An aspartate on a helix of the target, a bacterial VapC family toxin from a type II toxin-antitoxin system, stands out in this binding site: four residues of a nanobody's CDR2 loop gather around it, two of them hydrogen bonding to it backbone to backbone.

Target sequence: MSSYLLDSDVIISFLRGEDKTINLLEDLEKIAGVPATSPICIAEVQAGVKPGEEERTNNFLDSLKIYVLDRKIANKAGEYIREYKRKGVTLLLPDALIAATCTINNIPLATYNTKHYPMPEIKFVQSFLK

Starting nanobody (VHH) sequence: EVQLVESGGGLVQAGGSLRLFCAASGFAVSYYSIAWLRQAPGKRREWVATIMVSGNTEYADSVKDRFTISRDNAKNTVSLQMNSLKPEDTAIYFCARLRPLGLFDRVSSAAYWGQGTQVTVSS

Predicted starting complex, target first:
């Protein structure tokens, strides 16, 4: 079974104890494959860690599969940025790298911020959509 | 279909060594945190060691520097090398797959575990 990639907003929401996200992830754990994330998401989560949260945050991140950023993903992210710039859309590098990870590895993205990922080939975990 | 089968237990004299094995089926051991738990007679089940998805390891203070947890992805197994065994290490040892969402209490995070393997350390 395939993995699903947790965007940083989902990870942060879970670590903050938000019931909606906890329930969605628990339901996903019962029926879906392996939870995963990107080094980009790890960096974003770590940037927001408050004193006293380090052990809990690191333990959770250590339990996730990580899709490393390689040359193929970096190239794809660059292609996304160039393509959307021609369409008048500025993609931020972190978002492009996350999208490229999902595309190259053919895995859905769990996120609350779908507008950050305008690419039609990005598959979203449906339970996170309104 | 998720199964964990422990083996390698037995009777050993204090100061001796044993190596426990956990064979997993229905999932890849590289995708989940795997822990060893133990339960001595009349005691609560307690956490012993964890190997995380990242490969990072953690140990209970009582076993640190004596026990080593490791993972073999090709064989889909996790093992526990136990050195310098003491009578207080006597217990049934369980291999468990941990839920990512329950990281704060390792015993309650064990969603699947096997039947266990008995380790008895004589003085």
């Amino acid at each position: 079974m395939s993995s699903y990639l947790l965007d940083s907003d989902v990870i942060i929401s879970f670590l903050r104890g938000e019931d909606k996200t906890i329930n969605l992830l628990e339901d996903l754990e019962k029926i879906a494959g392996v939870p995963a994330t990107s080094p980009i998401c790890i960096a974003e989560v770590q940037a927001g860690v408050k004193p006293g949260e380090e052990e809990r945050t690191n333990n959770f991140l250590d339990s996730l599969k990580i899709y490393v950023l390689d040359r193929k993903i970096a190239n794809k992210a660059g292609e996304y940025i160039r393509e959307y710039k021609r369409k008048g859309v500025t993609l931020l590098l972190p978002d492009a790298l996350i999208a490229a990870t999902c595309t190259i590895n053919n895995i859905p993205l769990a996120t609350y911020n779908t507008k950050h990922y305008p690419m039609p080939e990005i598959k979203f975990v449906q339970s996170f959509l309104k | 279909e998720v199964q964990l089968v422990e083996s390698g237990g037995g009777l050993v004299q204090a100061g001796g060594s044993l190596r426990l094995f956990c064979a997993a089926s229905g999932f890849a051991v590289s995708y989940y945190s795997i822990a060893w738990l133990r339960q001595a007679p009349g005691k609560r089940r307690e956490w012993v060691a964890t190997i995380m998805v990242s490969g990072n390891t953690e140990y209970a203070d009582s076993v640190k520097d004596r026990f080593t947890i490791s993972r073999d992805n090709a064989k889909n197994t996790v093992s526990l090398q136990m050195n310098s065994l003491k009578p207080e290490d006597t217990a049934i040892y369980f291999c468990a797959r941990l839920r990512p969402l329950g990281l704060f209490d390792r015993v309650s995070s064990a969603a699947y575990w096997g039947q266990g393997t008995q380790v008895t350390v004589s003085s």

Residues are numbered sequentially along each chain, not by an antibody scheme. Every structure and outcome here is computed, a plausible guess rather than a measurement.

The aspartate is target Asp62, and the binder residues around it are Met52, Val53, Ser54 and Asn56. From CDR1, binder Tyr31 meets target Val34 and Lys65. From CDR3, Pro100 rests on target Pro35, Leu101 lies against the target's helical residues Phe14, Leu25 and Glu26, and Arg99, Leu103 and Phe104 add further contacts. Each variant makes one swap in the incumbent, the best binder so far, and is compared with it.

Phe104Pro, in CDR3, is strongly favored by the calculation and becomes the incumbent. The phenylalanine leans on target Arg56, whereas the proline sits against target Asn59. Elsewhere in the loop, two backbone hydrogen bonds appear, from binder Pro100 to target Ser63 and from binder Leu101 to target Glu29. Proline restricts the backbone, so it may hold CDR3 in a shape that lets these neighbours engage. A swap can matter well beyond its own side chain.

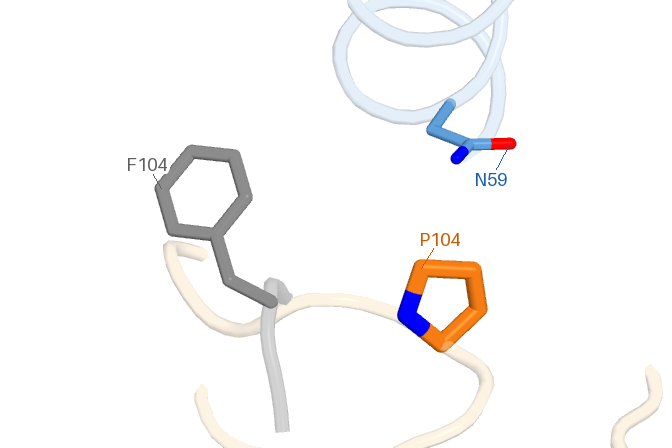
Phe104Pro near target Asn59, with the old binder laid onto the new pose, the old side chain in gray, the new one in orange and the target residue in blue. Each close-up shows one of several predicted models, with close polar atoms joined by dashes; the text follows the consensus of the predictions, so the two can differ.

Tyr31Trp, in CDR1, leaves predicted binding about the same, and the incumbent keeps its tyrosine. That tyrosine touches target Val34 and Lys65 and hydrogen bonds to the lysine. Tryptophan still lies along Lys65 but gives up both the bond and the Val34 contact, which suggests that neither is worth much when a bulky ring occupies this position.

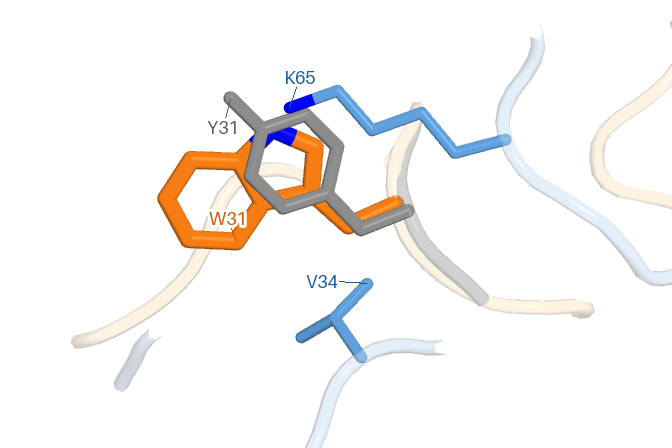
Tyr31Trp beside target Val34 and Lys65.

With Pro100Tyr, in CDR3, the modelled interface deteriorates sharply, so the proline stays. It fits against target Glu29 and Pro35 while its backbone bonds to target Ser63. The tyrosine variant cannot be placed reliably on the target, leaving no new contacts to interpret. Possibly the larger ring lacks room, or the loop needs proline's stiffness.

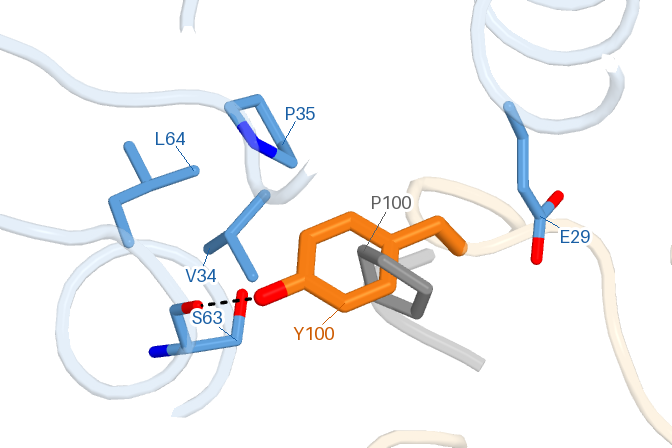
Pro100Tyr among target Glu29, Val34, Pro35, Ser63 and Leu64.

Tyr31Asp is predicted to boost binding greatly and is carried forward alongside Pro104. Aspartate preserves the contact with target Val34 and replaces tyrosine's hydrogen bond to target Lys65 with a salt bridge. The pairing of opposite charges is a tempting explanation, but the swap also trades a large ring for a short polar group. This comparison alone cannot separate charge from size.

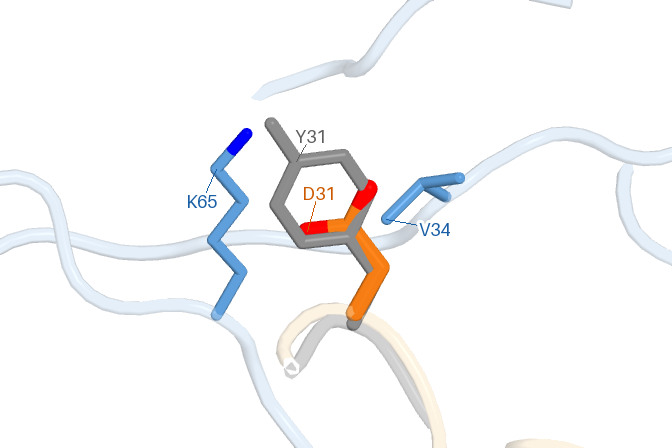
Tyr31Asp beside target Val34 and Lys65.

At the neighbouring CDR1 position, Tyr32Asn is disfavored by the calculation and is dropped. Tyrosine lies against target Val34, a strand residue, while asparagine finds no stable contact with the target. Valine offers a nonpolar surface that an aromatic ring can cover, and a short amide probably lacks both the reach and the character to do so.

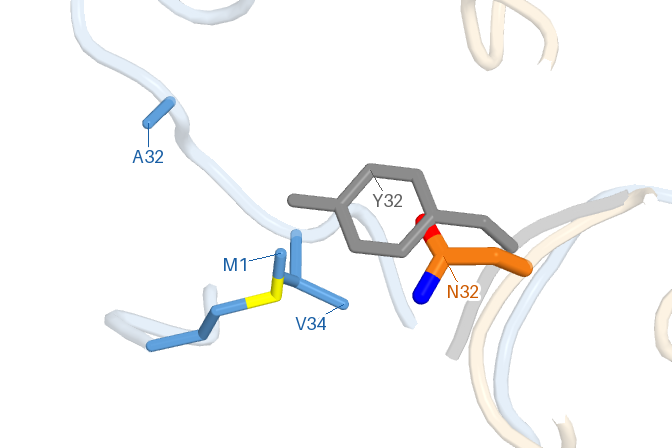
Tyr32Asn near target Met1, Ala32 and Val34.

Asp31Met is predicted to diminish binding severely, and the incumbent retains aspartate. Where aspartate touches target Val34 and pairs with target Lys65, the methionine variant yields no trustworthy arrangement of the complex. Contacts therefore cannot explain the result. Taken with tyrosine and tryptophan, however, it suggests that larger, more hydrophobic side chains suit this spot poorly.

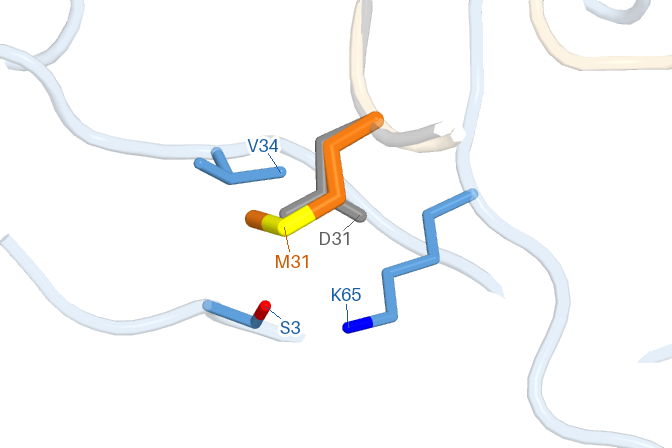
Asp31Met, with the variant laid onto the earlier design's pose, near target Ser3, Val34 and Lys65.

With Glu58Lys, in CDR2, the modelled interface improves, and lysine joins the incumbent. Glutamate only grazes target Asn59, whereas lysine forms a hydrogen bond to it. The swap also removes a negative charge facing the helical stretch that carries target Asp62. Either the new bond or relief from repulsion could account for the gain.

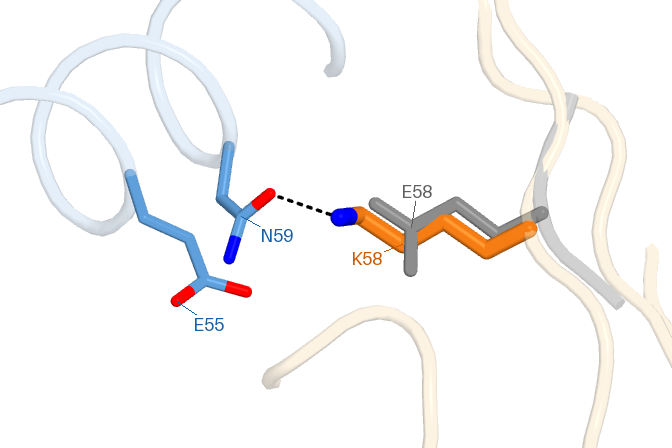
Glu58Lys near target Glu55 and Asn59.

Asn56Arg, also in CDR2, makes no appreciable difference to the calculation, so asparagine remains. Both side chains rest against target Asp62, asparagine with a hydrogen bond and arginine with a salt bridge. A charged pair is not automatically an upgrade: the cost of ordering a long side chain and stripping water from it may cancel the attraction.

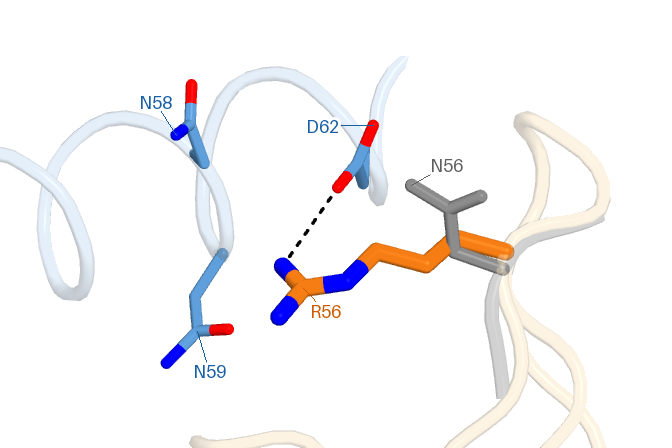
Asn56Arg near target Asn58, Asn59 and Asp62.

Asp31Asn comes out about level with the incumbent, which keeps aspartate. Asparagine maintains the contact with target Val34 but loses the salt bridge to target Lys65. Because the two side chains have nearly the same shape, this is a useful test of charge, and charge appears dispensable. Being short and polar better explains why both do well where tyrosine, tryptophan and methionine fall behind.

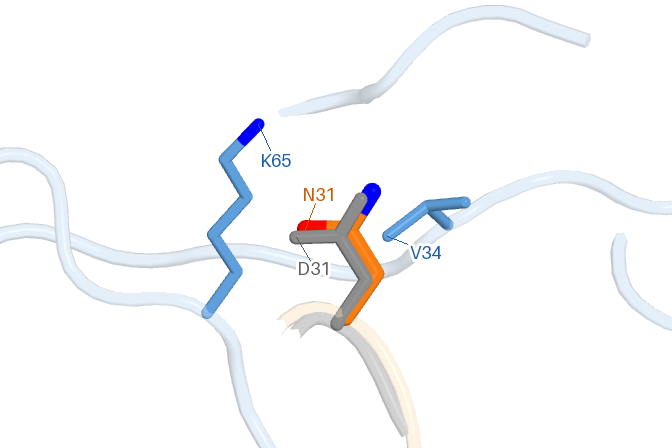
Asp31Asn beside target Val34 and Lys65.

Lys58His is neither favored nor disfavored, and lysine holds its place. Histidine merely brushes target Asn59, without lysine's hydrogen bond, while binder Met52 picks up a contact with target Ser63. That contact may compensate a little, but the simpler inference is that the earlier gain at position 58 owes more to removing glutamate than to forming the bond.

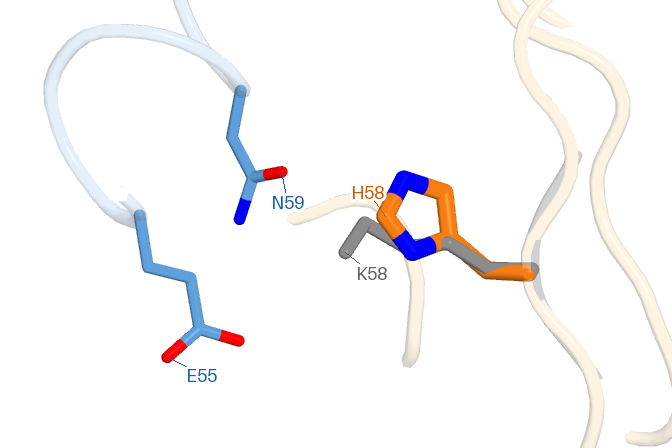
Lys58His near target Glu55 and Asn59.

Tyr32Trp has essentially no effect on predicted binding and is not adopted. Like tyrosine, tryptophan covers target Val34, and it also reaches target Met1, although binder Pro100 loses its contact with target Glu29. Given the setback with asparagine, position 32 seems to want a broad ring against the valine, with no net reward for a larger one.

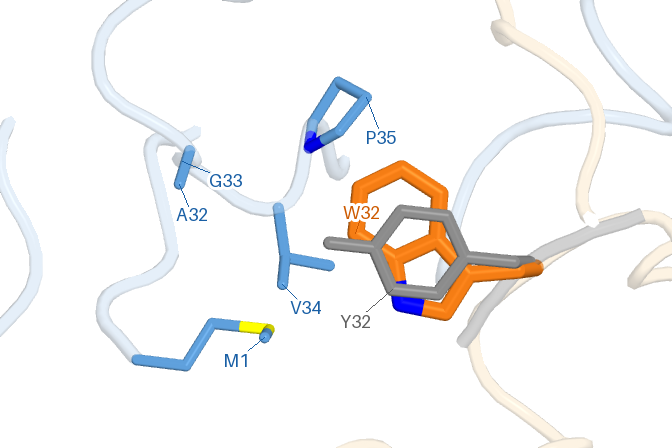
Tyr32Trp among target Met1, Ala32, Gly33, Val34 and Pro35.

With Lys58Gln, the modelled interface is about as good as before, so the incumbent is unchanged. Glutamine hydrogen bonds to target Asn59 as lysine does, but carries no charge. Lysine, histidine and glutamine thus perform alike despite their differences, which supports the idea that the main requirement here is to avoid a negative side chain.

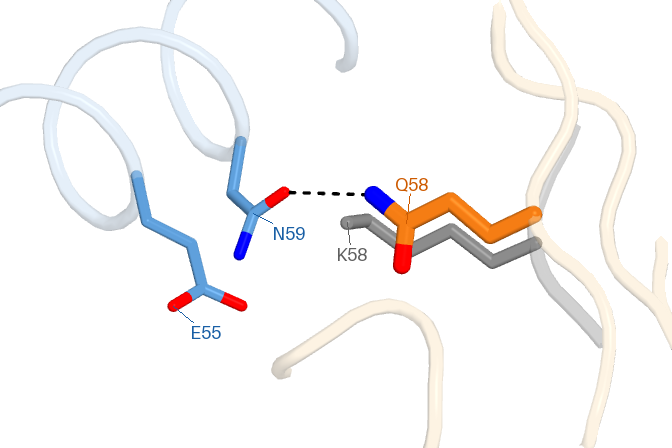
Lys58Gln near target Glu55 and Asn59.

Leu101Pro, in CDR3, is heavily disfavored by the calculation, and leucine is retained. In the incumbent, leucine nestles among target Phe14, Leu25, Glu26, Glu29 and Phe60, with a backbone hydrogen bond to Glu29. Proline keeps only the two phenylalanines, and binder Arg99 loses its salt bridge to target Glu29 as well. With less reach and no backbone amide hydrogen, proline probably both underfills this patch and disturbs the loop. The residue that helps at position 104 is costly just three places away.

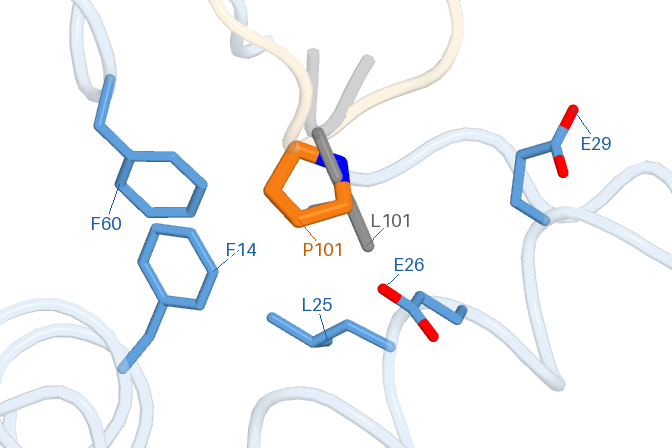
Leu101Pro among target Phe14, Leu25, Glu26, Glu29 and Phe60.

Ser33Asn, in CDR1, is predicted to boost binding and enters the incumbent. Serine hardly reaches target Ser63, while the longer asparagine lies against it and makes a hydrogen bond. Binder Met52 gains a contact with target Asn59, and the backbone of binder Pro100 gives up its own bond to Ser63. The target serine in effect changes partners, and the new arrangement appears to be worth more than the old.

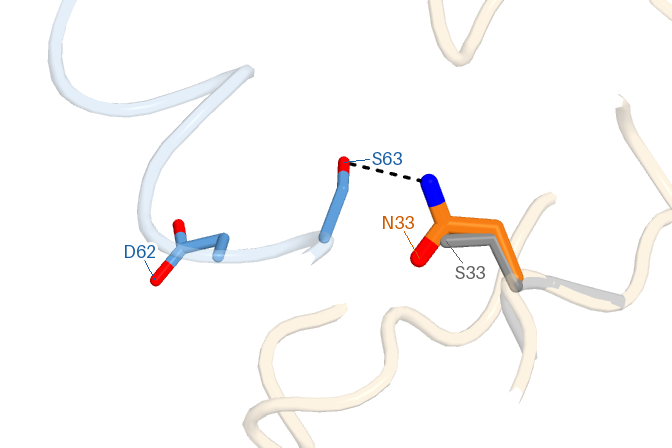
Ser33Asn beside target Asp62 and Ser63.

With Asn33Thr, the modelled interface deteriorates, so asparagine stays. Threonine loses the hydrogen bond to target Ser63 and makes only marginal contact there, much as serine does. Binder Pro100 recovers its backbone bond to Ser63 and binder Arg99 gains a salt bridge with target Glu26, yet these do not make up the difference. Both hydroxyl side chains seem too short to engage Ser63 well from this position.

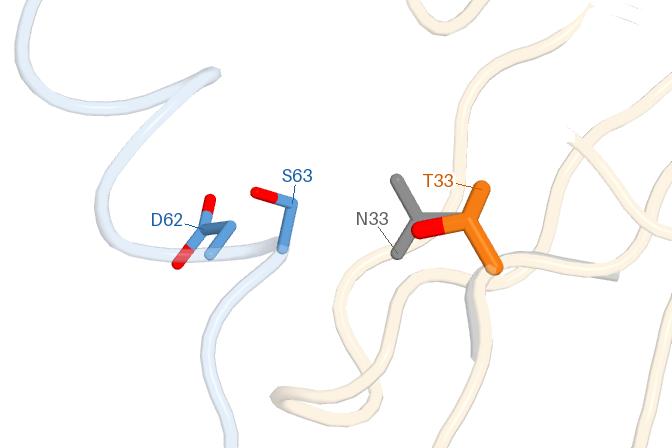
Asn33Thr beside target Asp62 and Ser63.

The best design overall is Tyr31Asp+Ser33Asn+Glu58Lys+Phe104Pro. The calculation favors it over the starting nanobody by a wide margin, and its interface is predicted with confidence.

Final sequence: EVQLVESGGGLVQAGGSLRLFCAASGFAVSDYNIAWLRQAPGKRREWVATIMVSGNTKYADSVKDRFTISRDNAKNTVSLQMNSLKPEDTAIYFCARLRPLGLPDRVSSAAYWGQGTQVTVSS

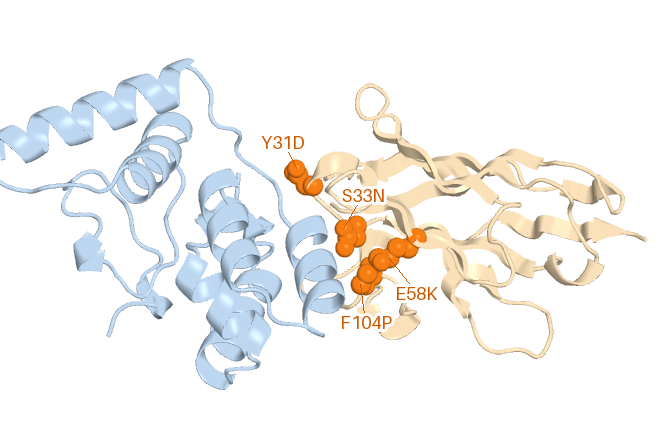
The whole final complex, with the target in pale blue, the binder in pale orange and the side chains that differ from the start as orange spheres.

The predictions favor a binder that engages this target with all three loops. In CDR2, Val53 and Ser54 pair with the backbone of target Asp62, supported by Met52 and Asn56. Of these, only position 56 is varied, and it takes asparagine or arginine equally well. Binder position 58, facing target Asn59, accepts lysine, glutamine or histidine, all preferable to glutamate.

In CDR1, the preference is for a short polar residue at 31, aspartate or asparagine, beside target Val34 and Lys65. Position 32 does best with an aromatic ring over Val34, and position 33 with an asparagine that reaches target Ser63. Aromatic rings or methionine at 31, asparagine at 32, and serine or threonine at 33 are best avoided.

In CDR3, the predictions favor leucine at 101, filling the patch around target Phe14, Leu25 and Phe60 while its backbone and the nearby binder Arg99 hold target Glu29. They also favor proline over tyrosine at 100 and over phenylalanine at 104, but strongly disfavor it at 101, where the target appears to want both a full hydrophobic side chain and a backbone free to hydrogen bond.